A binder for the Marinilabiliaceae protein annotated as "Bacteriocin-protection, YdeI or OmpD-Associated" faces a mixed chemical problem. The site, built largely from strands and loops, presents aromatic and aliphatic side chains alongside exposed backbone groups and charges of both signs. A partner has to cover the greasy surface without stranding the polar groups around it.

Target sequence: MSSIRKVSGTYLLQKFSGKGGWTYLEVPEVEPDKHAWFGEVEISGRIDDFRFENRKLLPMGNGRLFLPVNAKIRKEIQKEAGETVSLELEIHSNDVVTPDEILNCFQYEPASTYENYLRLSKNEKQSYLDHILEAKSDDVKVHRIIKMMNDLAEKG

Starting binder sequence: NLRLFLRKIARMMRYIAWRIEEFERKTGGGGSDEEFADLIESLMMPAYFNFEVYSKEYLEYLKNQ

Predicted starting complex, target first:
Amino acid sequence: MSSIRKVSGTYLLQKFSGKGGWTYLEVPEVEPDKHAWFGEVEISGRIDDFRFENRKLLPMGNGRLFLPVNAKIRKEIQKEAGETVSLELEIHSNDVVTPDEILNCFQYEPASTYENYLRLSKNEKQSYLDHILEAKSDDVKVHRIIKMMNDLAEKG
Amino acid sequence: NLRLFLRKIARMMRYIAWRIEEFERKTGGGGSDEEFADLIESLMMPAYFNFEVYSKEYLEYLKNQ
């Protein structure tokens, strides 16, 4: 079952000080992801009529998250800092899902290997899984799985 | 305290490096100028926010010495 949350409402486009025009939305309803290295949170959704997938809420350093709103987005919605937007977010803060075919491979390894896998950060797990799943042949995929198992076995 | 401050910086730097590596892997080293600029902005904005906060925390630490 997914633990995806949704956030919607009216938000103020804010600008960094200075002349650079860095523009963002502060999203206080979402807490940093404690399983990510930087606390970043994966999202999809829309800003006014601009729809997007696979963007991130990023830490402001004070426990809050923000969404960058780049120049392309601002041009599309015809708005700038100081104006409000309608924001709708789908929050993808679930743990990394490990495919069964990879999970099953741990049965042939010492128990410590799987324990080391569970201790990996969200970012590390995702990197291994992306690398394995991007393989163009079954032979390459198997090699990449074995490499991961060996990396994990070398941990104490 | 200072140790937590350094760990926050280290975690941020690790994330930035990971994002750059991810981008290069996904694009095969051939991302468009627009994609590269978006990546740079998405890394620079949080870096600026976090260093500003970290600097204030460090200055507060110094005032209490």

The starting design is a 65-residue minibinder that meets the site with two helices. Every structure and binding outcome described here is computed rather than measured. Each variant is made from, and compared with, the best design so far, called the reference.

## Variant 1: R11I

R11, on the binder's first helix, hydrogen-bonds to the backbone of target W37. Swapping in isoleucine is predicted to leave a far weaker binder. The variant has no reliable modelled placement, so its contacts are unknown. Isoleucine's side chain cannot donate a hydrogen bond, which may remove an anchor for this helix.

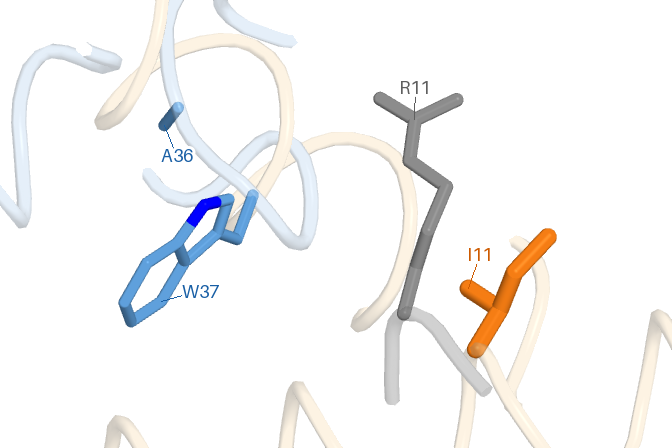
R11I beside target A36 and W37, with the variant laid onto the earlier pose, the old side chain gray, the new one orange and target residues blue. Throughout, dashed lines are the polar contacts of just the one model drawn; some don't hold up in repeat predictions, and the text doesn't count them.

## Variant 2: M45Q

M45, on the second helix, lies against target F16, W22, Y24, F66 and P68. With M45Q, predicted binding comes out much weaker than for the reference. Glutamine still meets W22, F66 and P68 but loses F16 and Y24. Although similar to methionine in length, it ends in an amide, which is probably costly to strip of water among these rings.

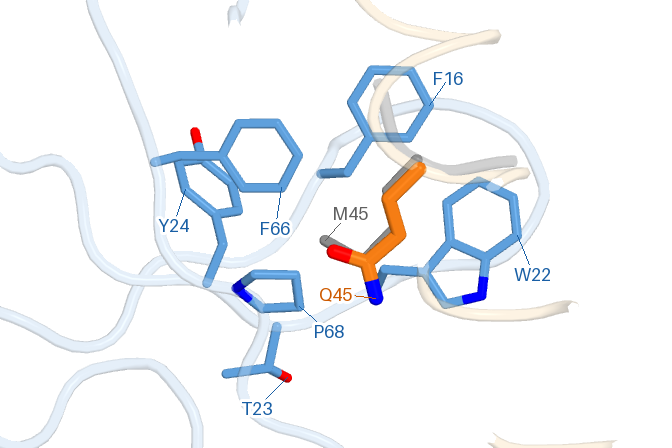
M45Q with target F16, W22, T23, Y24, F66 and P68.

## Variant 3: N50Q

N50, also on the second helix, rests on target F38 and hydrogen-bonds to the backbone of P59 and G61. Per the model, binding after N50Q moves sharply downward. Glutamine keeps the F38 contact but neither hydrogen bond. The extra methylene likely carries the amide out of register with its backbone partners.

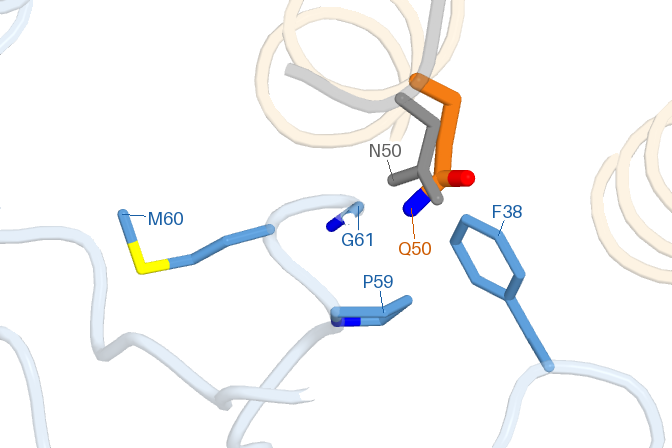
N50Q with target F38, P59, M60 and G61.

## Variant 4: R19K

R19 of the first helix leans against target K56. Predicted affinity following R19K turns out lower. The binder's new lysine puts its positive charge near K56 without the former packing. Arginine is positive too, but its flat guanidinium spreads the charge and may make a more tolerable neighbor.

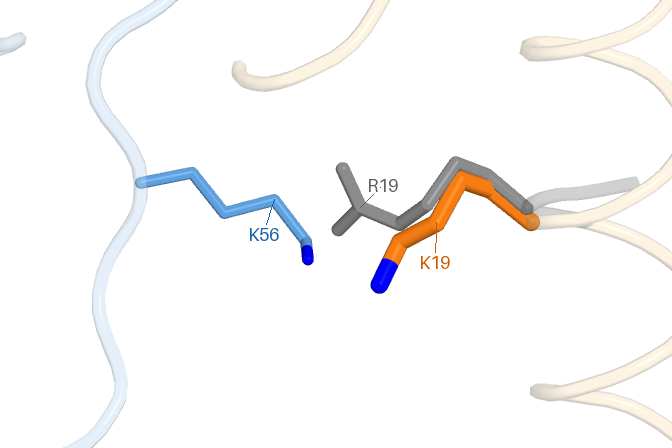
R19K with target K56.

## Variant 5: N50R

Here arginine replaces the asparagine that touches target F38 and bonds to the P59 and G61 backbone. The N50R variant's computed binding is judged far worse than the reference's. R50 touches F38 and hydrogen-bonds to its backbone instead, and the binder shifts. Binder R14 leaves target W37, while binder Y15 trades its packing against E40 and L58 for contacts with W37 and E124 and a hydrogen bond to E40. The long side chain apparently cannot fit without disturbing the other helix.

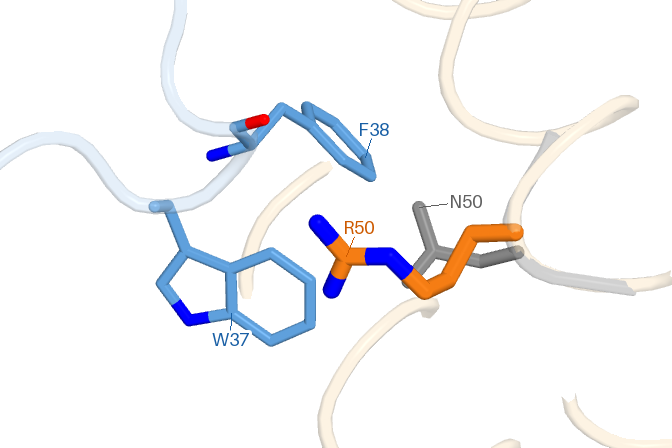
N50R with target W37 and F38, the old binder laid onto the new pose.

## Variant 6: Y15D

Y15, on the first helix, spreads across target F38, E40 and L58. Against the reference, Y15D is predicted to make a much poorer binder. No dependable pose emerges. Losing the ring probably uncovers nonpolar surface, and a carboxylate near E40 could add repulsion.

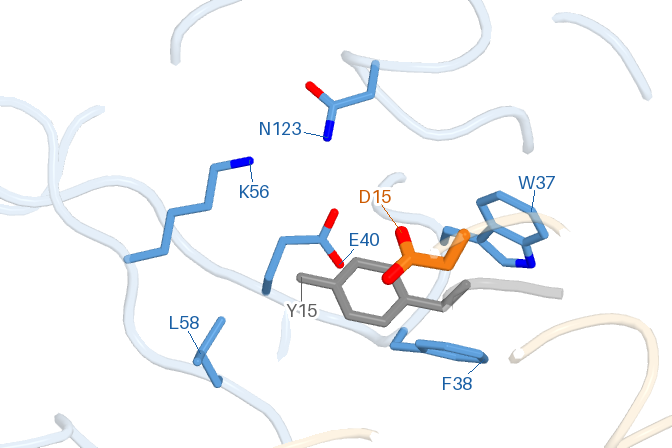
Y15D with target W37, F38, E40, K56, L58 and N123.

## Variant 7: E34Q

E34, on the second helix, forms a salt bridge with target K72. Swapping in glutamine is expected to weaken binding. Q34 makes no lasting contact with the target. Since the mutation preserves size and removes charge, lost electrostatic attraction is a plausible cause.

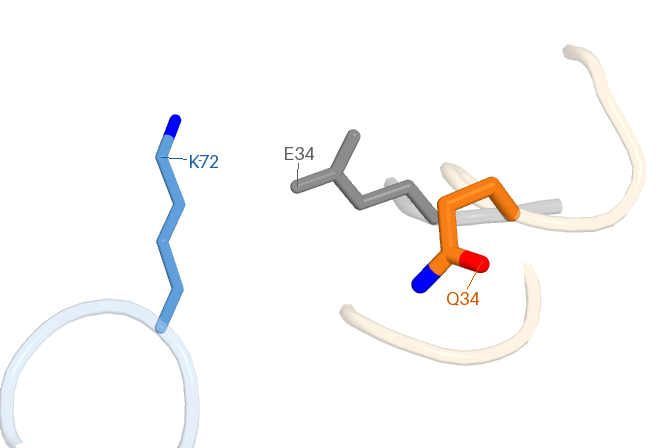
E34Q with target K72.

## Variant 8: F49I

F49 of the second helix sits against target F16, Y24, M60 and F66. With F49I, modelled binding comes out weaker. Isoleucine keeps F16, M60 and F66 but exchanges Y24 for W22. Nearby, binder E41 and M44 lose W22 and M45 loses Y24. Binder Y15 gains a contact with target K56, and binder D38 a salt bridge with K72. A branched aliphatic group seems to fit this patch less well than a flat ring.

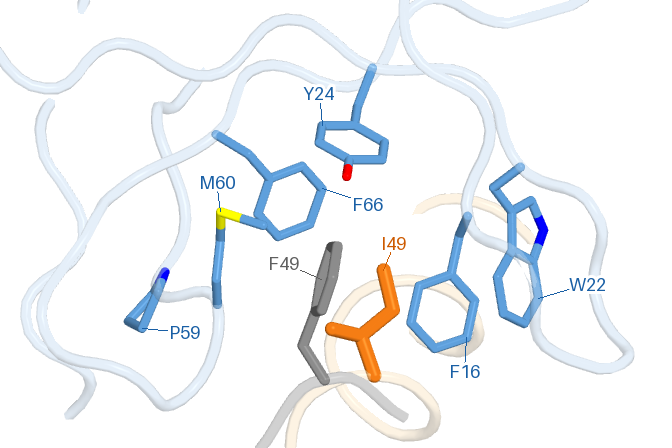
F49I with target F16, W22, Y24, P59, M60 and F66.

## Variant 9: Y15N

Asparagine now replaces the tyrosine that covers target F38, E40 and L58. Per the model, binding after Y15N drops steeply. As with aspartate, the binder cannot be placed with confidence. Asparagine is neutral, so charge repulsion cannot account for both results, and the missing ring is the likelier common cause.

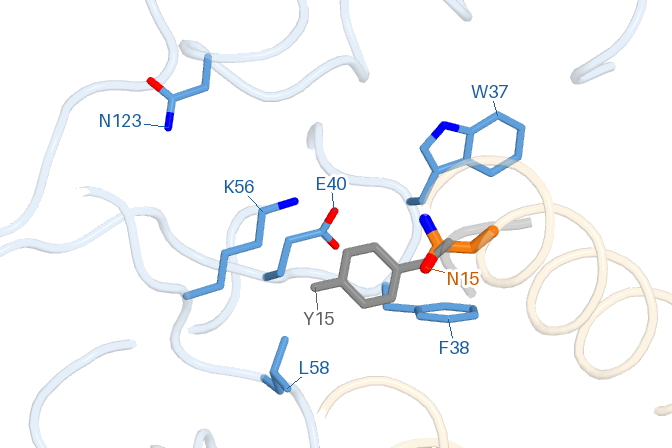
Y15N with target W37, F38, E40, K56, L58 and N123.

## Variant 10: D38R

Binder D38, on the second helix, forms a salt bridge with target R55 and a hydrogen bond with N70. Predicted affinity following D38R turns out far lower. The arginine brings positive charge close to R55, and the pose shifts. Binder R14 loses W37, Y15 moves from E40 and L58 to W37, R19 has its charge near K56, and E41 meets P68. Turning attraction into repulsion probably drives the rearrangement.

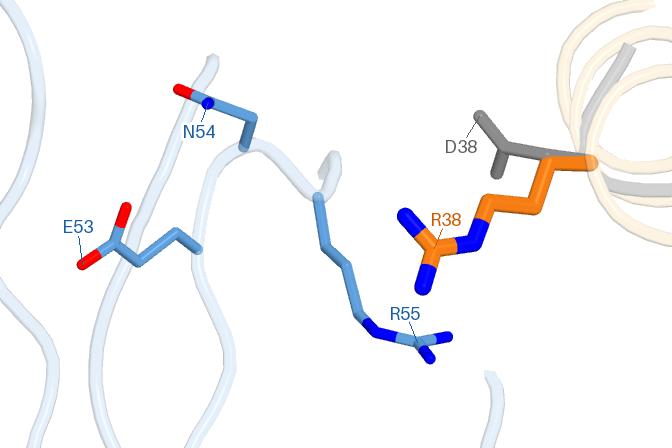
D38R with target E53, N54 and R55, the old binder laid onto the new pose.

## Variant 11: F49W

Tryptophan replaces the phenylalanine that contacts target F16, Y24, M60 and F66. The F49W variant's computed binding is judged much worse. W49 retains all those partners and adds a hydrogen bond to the M60 backbone, while binder M45 loses Y24. These contacts do not readily explain so large a loss. Together with F49I, the result suggests a space closely matched to phenylalanine's shape.

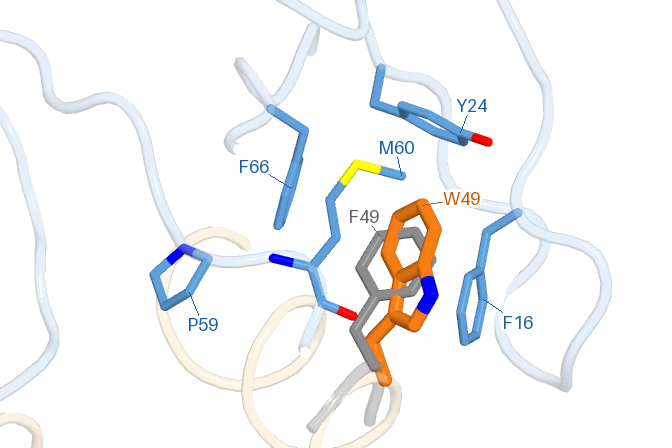
F49W with target F16, Y24, P59, M60 and F66.

## Variant 12: R11F

Phenylalanine replaces the arginine that bonds to the backbone of target W37. Against the reference, R11F is predicted to leave a far poorer binder. The modelled binder adopts a different pose, with F11 against target D138, K141, V142 and I145. Neither hydrophobic replacement clearly preserves the original arrangement, which suggests that arginine's polar tip helps set it.

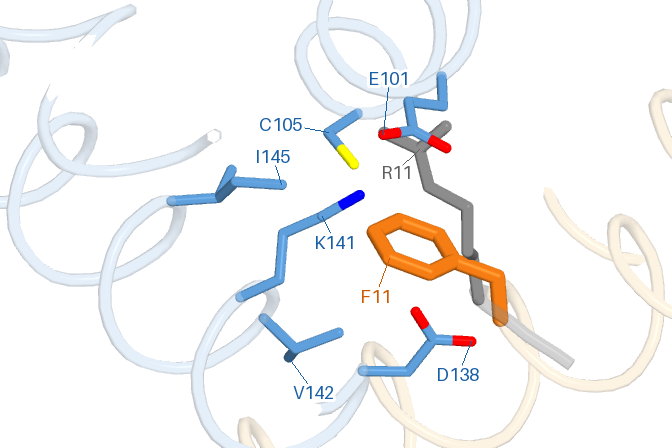
R11F with target E101, C105, D138, K141, V142 and I145, the old binder laid onto the new pose.

## Variant 13: R19V

Valine replaces the binder arginine that lies against target K56. Swapping in R19V is expected to weaken binding greatly, and the resulting pose is too uncertain to read. Valine removes a like charge yet fares worse than lysine, so repulsion alone cannot explain this position. Reach may matter, as may the poor helix propensity of a β-branched residue.

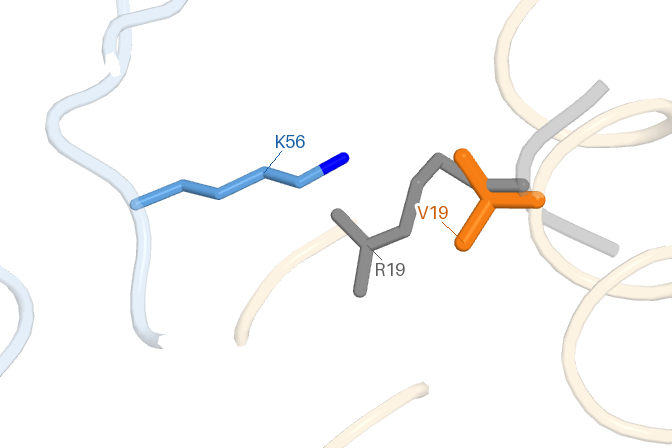
R19V with target K56.

## Variant 14: D38L

Leucine replaces the binder aspartate that pairs with target R55 and N70. With D38L, predicted binding comes out far weaker. L38 only grazes N70, and the salt bridges from binder R25 to target D130 and from binder E34 to K72 also disappear. Since a neutral replacement is costly too, the carboxylate itself appears to be valuable.

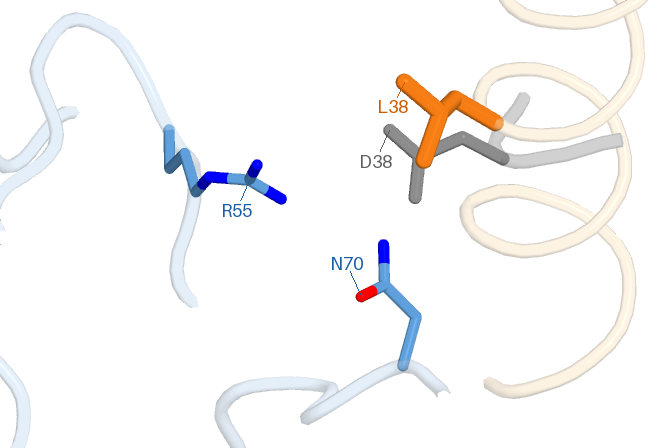
D38L with target R55 and N70.

## Variant 15: E34D

Aspartate replaces the glutamate that forms a salt bridge with target K72. Per the model, binding after E34D moves upward, and this variant becomes the reference. D34 hardly reaches K72, so the contacts do not explain the gain. Taken with E34Q, the result suggests that negative charge helps here even without a close ion pair.

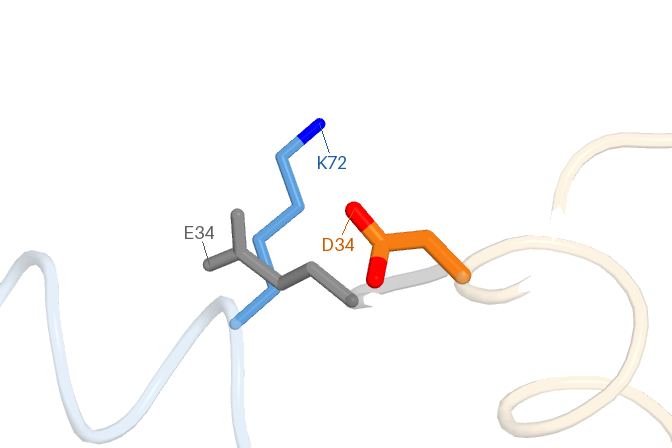
E34D with target K72.

## Variant 16: P46L

P46, within the second helix, contacts target F38, L58 and F66. Predicted affinity following P46L turns out higher, and the new reference carries both E34D and P46L.

Leucine meets the same partners. On the first helix, Y15 exchanges target L58 for W37, R14 gains a salt bridge with E115, and R11 regains its hydrogen bond to the W37 backbone, which was not steady in the E34D design. Leucine may fill the nonpolar hollow more fully, and it restores a backbone NH that could steady the helix. This variant cannot separate those effects.

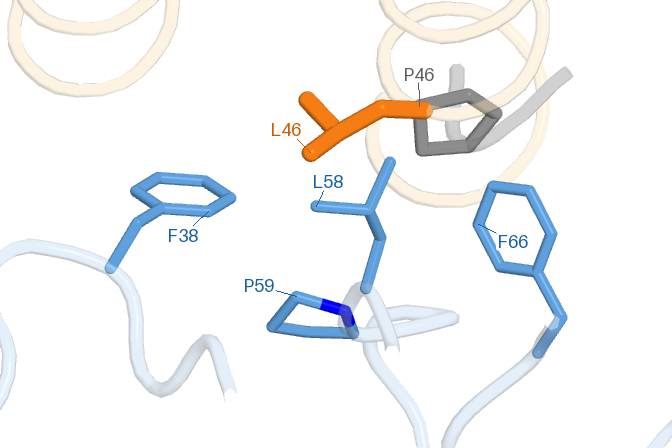
P46L with target F38, L58, P59 and F66.

## Variant 17: N50Y

Tyrosine replaces the asparagine that rests on target F38 and bonds to the P59 and G61 backbone. The N50Y variant's computed binding is judged worse than the reference's, so N50 stays. The ring lies against F38, P59, M60 and G61 without the hydrogen bonds, and binder L46 moves from L58 to P59. Broader packing apparently does not make up for the bonds that glutamine and arginine also lose.

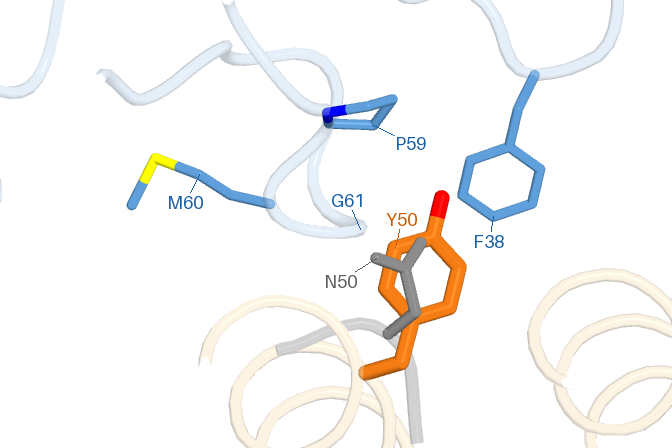
N50Y with target F38, P59, M60 and G61.

## What the target asks of a binder

The best design combines E34D and P46L. It is predicted to bind far better than the starting design, with a confidently modelled interface.

Final binder sequence: NLRLFLRKIARMMRYIAWRIEEFERKTGGGGSDDEFADLIESLMMLAYFNFEVYSKEYLEYLKNQ

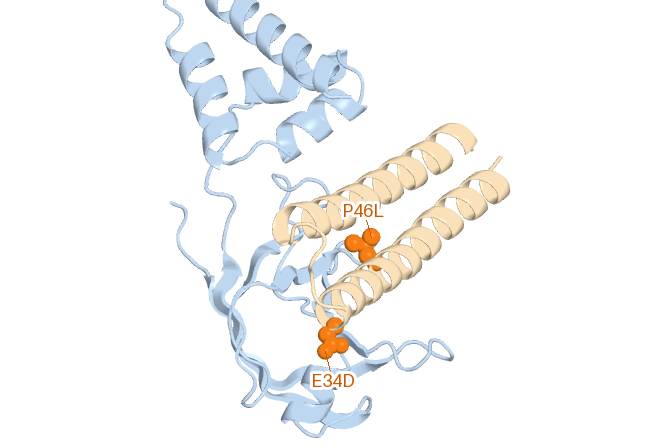
The whole final complex, with the target pale blue, the binder pale orange and the side chains that differ from the start as orange spheres.

The predictions favor a closely fitted nonpolar core on the second helix: methionine at 45 and phenylalanine at 49 against the target's aromatic cluster around F16 and F66, and leucine at 46 against F38, L58 and F66. Binder E41, M44 and Y48 also cover target W22, though their importance is untested.

Beside that core, the favored polar residues are asparagine at 50 for the target's P59 and G61 backbone, aspartate at 38 for R55 and N70, and aspartate at 34, where the reason is less clear. On the first helix, the predictions favor arginine at 11 for the W37 backbone, tyrosine at 15 over W37, F38 and E40, and arginine at 19 beside K56.

They disfavor a polar amide at 45, a smaller or larger side chain at 49, anything bulkier than asparagine at 50, and loss of negative charge at 34 or 38. Hydrophobic replacements at 11, small polar ones at 15, and lysine or valine at 19 are likewise best avoided. In these models, added contacts seldom repay the loss of a close fit or a well-placed hydrogen bond.